User: The target is barrier-to-autointegration factor from Mytilus: MATPSAKHATFASRSIKGVGVGDVPGIGDKSKERLSKEKITKAQQLLGHFLILDMDKEKFKDFLQKFGMNEKQQTDAFNAVNDWAEQHL
The starting minibinder is: KKKIKKIKKKIKEMMRKLLEMFKKAKKALKKYIEAVKANMKNNGGSEGEEIELRRLIERAESFLLDQAYRIIDVIEEEREKIKKMERKERE

Here is the predicted structure of the unmutated complex.
Amino acid sequence: MATPSAKHATFASRSIKGVGVGDVPGIGDKSKERLSKEKITKAQQLLGHFLILDMDKEKFKDFLQKFGMNEKQQTDAFNAVNDWAEQHL
Amino acid sequence: KKKIKKIKKKIKEMMRKLLEMFKKAKKALKKYIEAVKANMKNNGGSEGEEIELRRLIERAESFLLDQAYRIIDVIEEEREKIKKMERKERE
């Protein structure tokens, strides 16, 4: 049974305003800290990078890998951000 | 209810246009940066040229991010207007 996590469902269904980057599925405390060092602290900023990367799965995952995210974390984050974009953009 | 459907269609068209304009601007900027990189490689590139290329890339990324944020903000703002219209109709 492929059920999205509660974190994914909450993220994808709501406005991006005021959402912290750590509330994006797949982004844990270490990834959050590394993103913060590059001044990425909000989910909206991550979506901005997603748009710059043409909403492309592999490019976005490569971007996330730079912040120490493993394959599963990268996939979870992409699925959530892409789902949000498909619902809201 | 009829007005809300029309507004939603307008927002979707606006988003598509904004995203297309964004893609075109990004392509043009990428082409320019690649041309600058190629020129540096052919001419051996100095420290000053490397610094200027780095600054160019940083300004380009900042510009693109600002435009992406504006697109997201505009769409979220229009969605909020729709929600307010829906609440008013329920009064």
Where do they meet?

Model: Two binder helices cover a largely nonpolar target patch around Gly48, Leu51, Ile52, Trp84 and Leu89, bordered by polar Ser15, Gln44, Asp54 and His88. All structures and binding effects here are predictions, not experimental findings.

User: Taking that design as the parent, is binding preserved, improved or reduced following F22M/Y69N/R79L?

Model: Greatly reduced, by prediction. In the parent, Phe22 rests on target Leu51 and Ile52, Tyr69 on target Gln45 and Gly48, and Arg79 on target His88. The variant cannot be placed reliably, perhaps because it gives up broad aromatic surfaces.

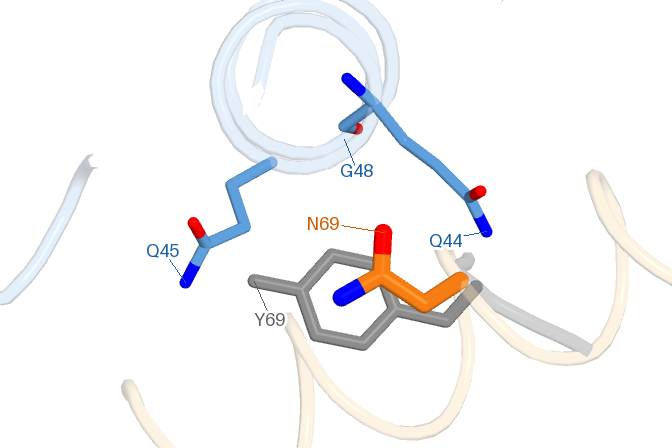
Binder swap Y69N (old side chain gray, new orange) is shown with target Gln44, Gln45 and Gly48 (blue). These views use one predicted model apiece and draw its polar contacts as dashes; a bond that most other predictions lack is treated as absent in the text.

User: After M15F/K23R/R79M, does the binder bind more or less avidly?

Model: Apparently neither; predicted binding is about unchanged, so the parent stays. Binder Met79 loses arginine's hydrogen bond to the target's His88 backbone but still lies against that residue, suggesting the bond is dispensable. Binder Phe15 leaves target Leu89, while binder Ile72 gains target Trp84.

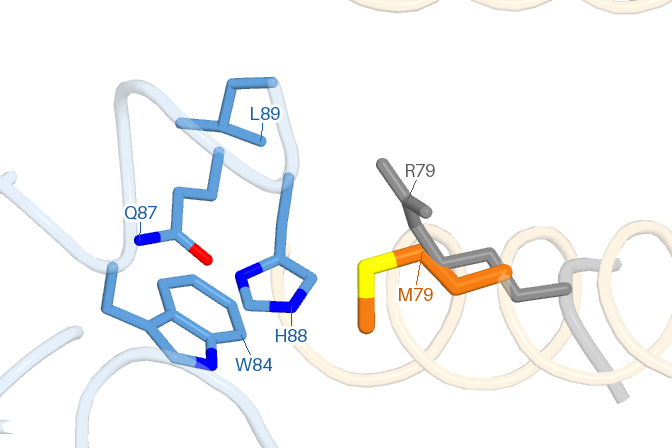
R79M is shown with target Trp84, Gln87, His88 and Leu89.

User: Is binding impaired by F22L/Y69W/E76A?

Model: Yes, severely in the prediction, leaving no credible complex. The parent's Glu76 hydrogen-bonds to target Ser15 and the Ile16 backbone. Alanine cannot, though the other swaps may also contribute.

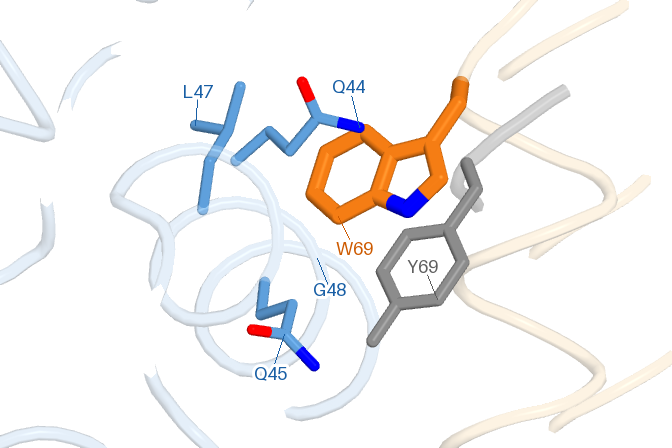
Y69W is shown with target Gln44, Gln45 and Gly48.

User: Does K26Q/I72T/D73W preserve, improve or reduce binding?

Model: It sharply reduces predicted binding, and placement becomes uncertain. The parent's Ile72 nestles against target Gln44, Leu47 and Leu51, and its Asp73 hydrogen-bonds to that glutamine. Threonine may be too small and polar for the leucines, and tryptophan cannot accept hydrogen bonds as aspartate does.

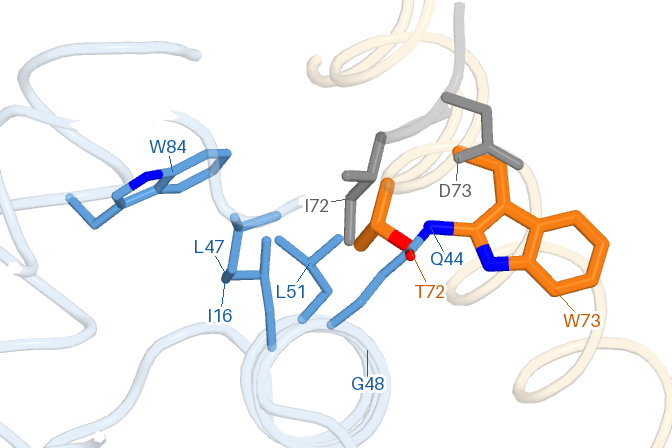
I72T/D73W is shown with target Gln44, Leu47 and Leu51.

User: Is binding more or less avid after F22Y/K26N/Y69F?

Model: Neither; predicted binding is similar, and the parent stays. Binder Asn26 loses lysine's salt bridge to target Asp54 and hydrogen bond to the Ile52 backbone. Binder Tyr22 keeps target Leu51, Phe69 covers target Gln45 and Gly48, and Lys23 gains target Met55. Retaining both rings may explain the tolerance.

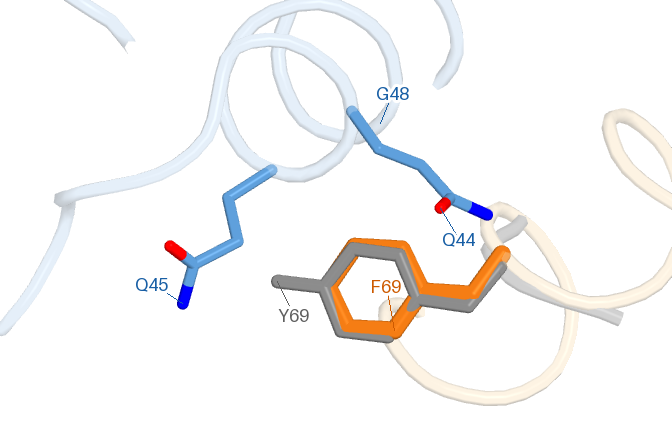
Y69F is shown with target Gln44, Gln45 and Gly48.

User: Does F22M/I72T/R79K impair binding?

Model: Yes, heavily, by prediction, with no dependable arrangement. The parent's Phe22 and Ile72 both meet target Leu51, so changing them together plausibly weakens the nonpolar center.

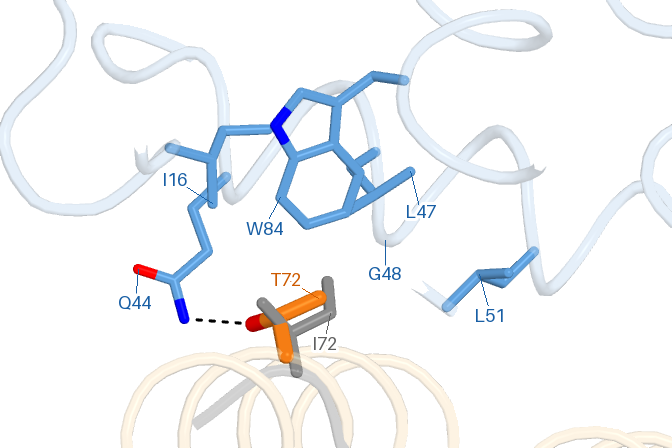
I72T is shown with target Leu47, Leu51 and Trp84.

User: Is binding preserved, improved or reduced following M15L/L65M/A68N?

Model: Predicted binding is greatly reduced, and the variant finds no clear position. The parent's Ala68 sits against target Gly48 and Leu51. Glycine lets helices approach closely, so a larger, polar asparagine may not fit.

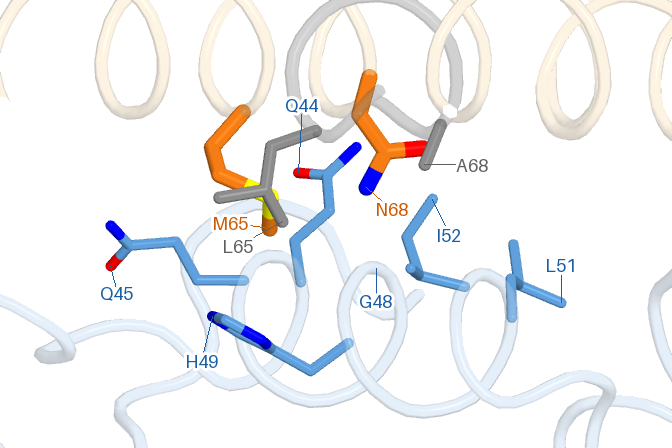
L65M/A68N is shown with target Gly48, His49, Leu51 and Ile52.

User: After E58M/I71G/E80A, does the binder bind more or less avidly?

Model: More avidly, the prediction suggests, and this variant becomes the parent. None of these positions steadily touches the target, before or after. Binder Ala68 shifts from target Leu51 to Ile52, and binder Ile72 gains target Trp84. The helix may settle differently, but the contacts don't clearly explain the gain.

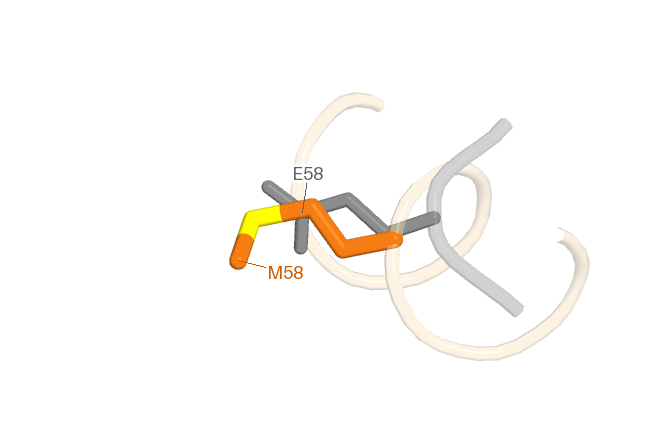
E58M is shown, with no target residue near enough to draw.

User: Is binding impaired by I72V/D73A/R79L?

Model: Yes, a large loss is predicted, without a trustworthy complex. Valine shortens binder Ile72, which reaches target Leu47, Leu51 and Trp84. The other swaps remove groups that hydrogen-bond to target Gln44 and, in this parent, the Leu89 backbone. Any could matter.

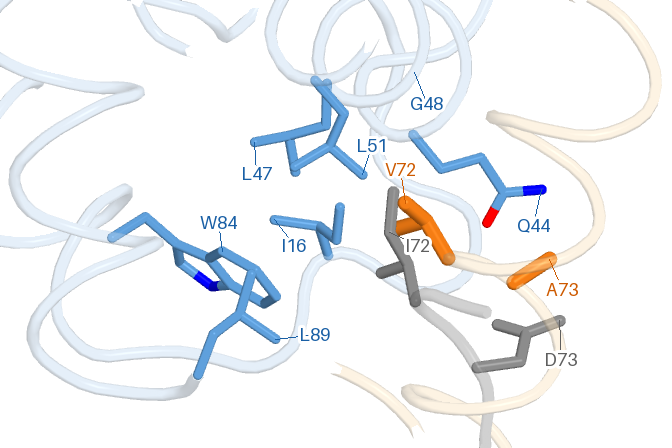
I72V/D73A is shown with target Gln44, Leu47, Leu51 and Trp84.

User: Does K26V/L64V/E76D preserve, improve or reduce binding?

Model: It strongly reduces predicted binding, leaving the new contacts unknown. Binder Asp76 keeps the charge but may fall short of target Ser15 and Ile16. The parent's Leu64 only grazes target Ile52, and losing binder Lys26 is tolerated in an earlier variant, so suspicion falls on E76D.

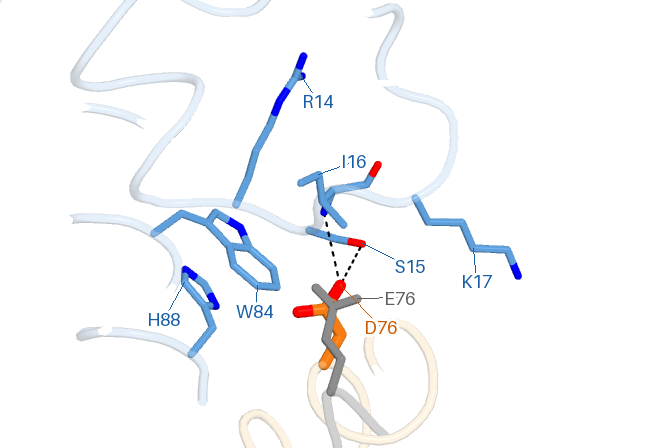
E76D is shown with target Ser15, Ile16 and Trp84.

User: Is binding more or less avid after F22M/L65E/Y69F?

Model: Far less avid, as modelled, with no settled placement. The parent's Leu65 lies against target His49 and Ile52, where burying glutamate's charge is probably costly. F22M also removes a ring from target Leu51 and Ile52.

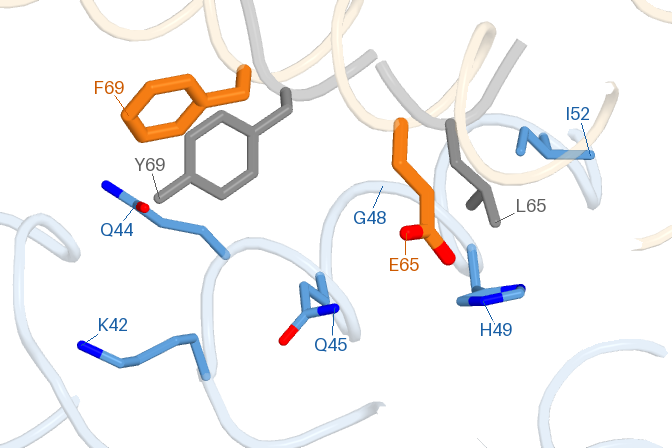
L65E/Y69F is shown with target Gln45, His49 and Ile52.

User: Does F22Y/L65W/Y69R impair binding?

Model: Yes, predicted binding falls steeply, and no convincing complex forms. Binder Tyr22 is tolerated earlier, so likelier causes are tryptophan crowding target His49 and Ile52, or arginine replacing the ring against target Gln44 and Gln45.

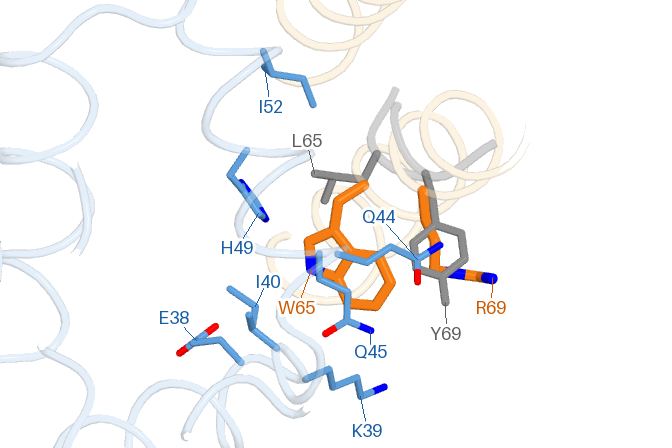
L65W/Y69R is shown with target Gln44, Gln45, His49 and Ile52.

User: Is binding preserved, improved or reduced following Y69H/D73S/E76W?

Model: Much reduced in the prediction, with the geometry unresolved. The parent's Asp73 and Glu76 hydrogen-bond to target Gln44 and the Ser15 loop, respectively. Short serine and bulky tryptophan probably substitute poorly.

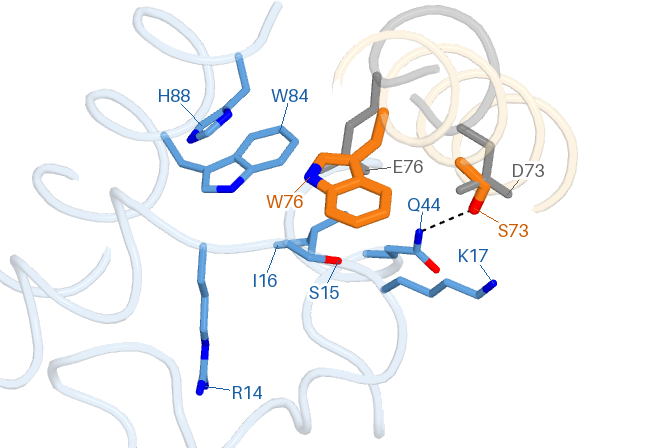
D73S/E76W is shown with target Ser15, Ile16 and Gln44.

User: After F22W/K26R/E76R, does the binder bind more or less avidly?

Model: Far less avidly, by prediction, and its position is unclear. Arginine cannot accept the hydrogen bond that binder Glu76 takes from the target's Ile16 backbone, and nearby target Lys17 may repel it. Binder Trp22 could also crowd target Leu51.

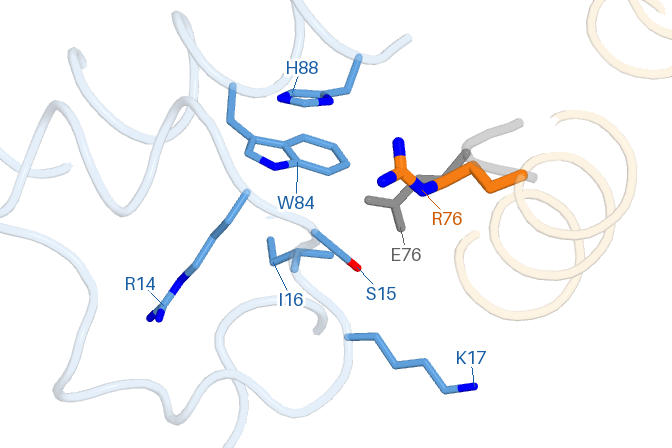
E76R is shown with target Arg14, Ser15, Ile16 and Lys17.

User: Is binding impaired by Y69T/I72W/E77D?

Model: Yes, a severe loss is expected, with no reliable fit. Tryptophan may overfill binder Ile72's space beside target Leu47 and Leu51. The variant also removes its Tyr69 ring and shortens its Glu77, which forms a salt bridge with target Lys17 in the parent.

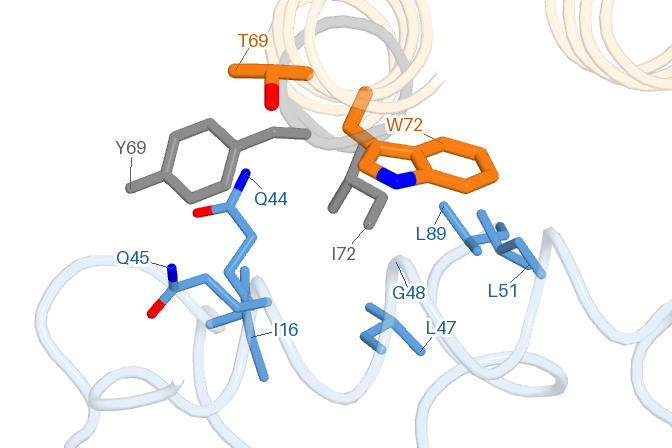
Y69T/I72W is overlaid on the parent's pose, with target Gln44, Gln45, Leu47 and Leu51.

User: Does Y69A/E76D/E77Q preserve, improve or reduce binding?

Model: It greatly reduces computed binding, and the complex is poorly defined. Alanine offers little surface to target Gln44 and Gln45, aspartate may again miss target Ser15, and neutral glutamine cannot form a salt bridge with target Lys17.

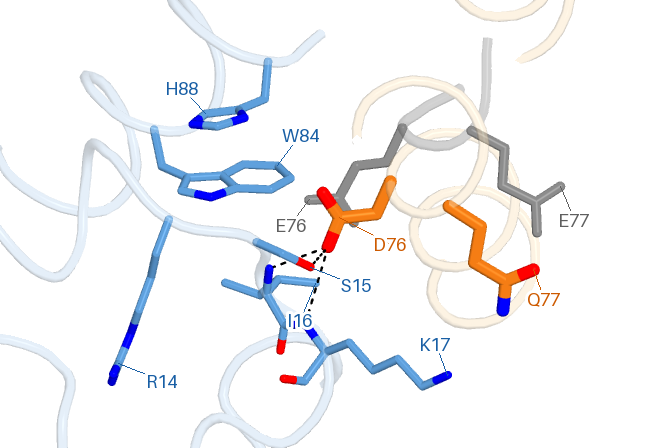
E76D/E77Q is shown with target Ser15, Ile16 and Lys17.

User: Is binding more or less avid after D73E/E76A/R79M?

Model: Much less avid, the prediction says, with no secure placement. R79M is tolerated earlier, which points toward losing binder Glu76's bonds to the target's Ser15 loop, or lengthening binder Asp73 beside target Gln44.

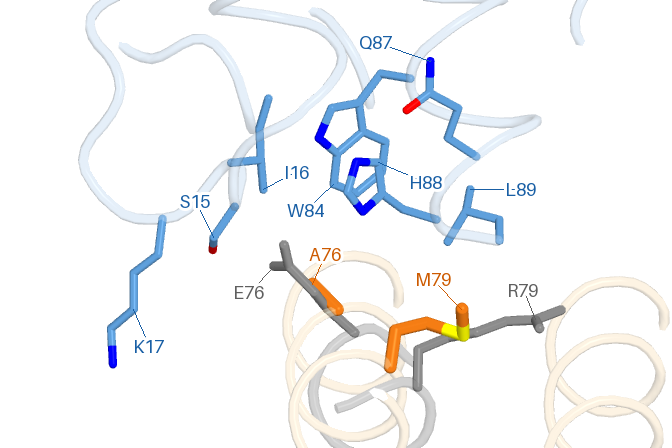
E76A/R79M is shown with target Ser15, Ile16, Trp84 and His88.

User: Does L65M/Y69E/E76R impair binding?

Model: Yes, drastically as modelled, and new contacts cannot be assigned. An acid replaces the binder's ring against target Gln44 and Gln45, while the charge facing target Ser15 and Ile16 reverses. Either could be responsible.

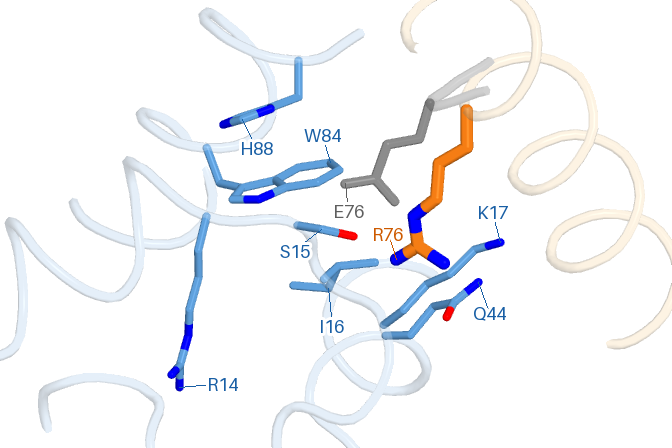
E76R is overlaid on the parent's pose, with target Ser15, Ile16 and Lys17.

User: Is binding preserved, improved or reduced following L19M/K23R/E61Q?

Model: Greatly improved, by prediction, making this variant the parent. Binder Leu19 only brushes target Leu51, whereas the longer, flexible Met19 settles against target Leu51 and Asp54. Binder Arg23 just reaches that aspartate, binder position 61 still has no steady contact, and binder Glu76 regains packing against target Ile16. Methionine's reach is a plausible cause, though no variant isolates it.

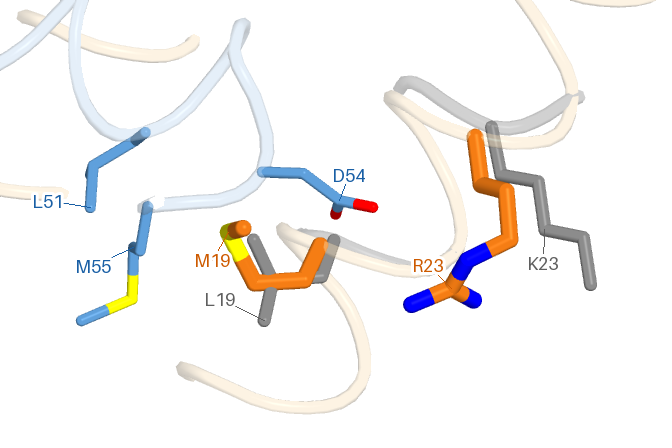
L19M/K23R is shown with target Leu51, Asp54 and Met55.

User: Which design is best overall?

Model: The one carrying E58M/I71G/E80A and L19M/K23R/E61Q, predicted to bind far better than the start: KKKIKKIKKKIKEMMRKLMEMFRKAKKALKKYIEAVKANMKNNGGSEGEEIELRRLIMRAQSFLLDQAYRGIDVIEEERAKIKKMERKERE

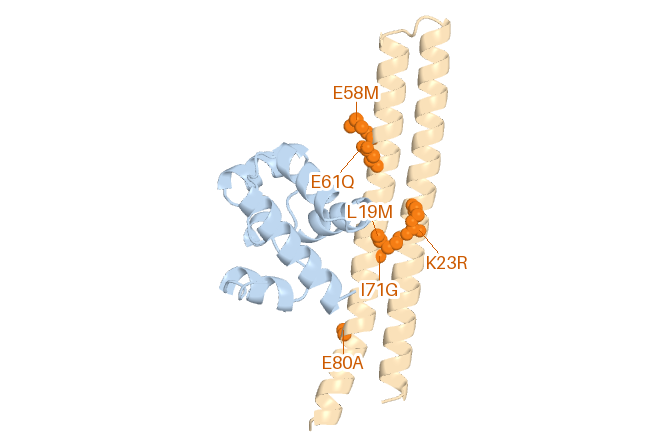
The final complex shows the target in pale blue, the binder in pale orange and the changed side chains as orange spheres.

User: What does this target want from a binder?

Model: The predictions favor well-fitted nonpolar side chains over the target's Gly48, Leu51 and Ile52 patch. On the binder, that means an aromatic ring at 22, leucine at 65, small alanine at 68, isoleucine at 72 and probably methionine at 19, with tyrosine or phenylalanine at 69 against target Gln45.

At the rim, they favor binder Glu76, with the length and hydrogen-bond acceptors to engage target Ser15 and Ile16, and binder Asp73 facing target Gln44. Binder positions 15, 26 and 79 appear more forgiving.

They disfavor variants that change the size of binder Ile72, put charge or bulk at 65, enlarge 68, or shorten, neutralize or reverse the acid at 76. Because the swaps come in groups, each of these preferences remains an inference.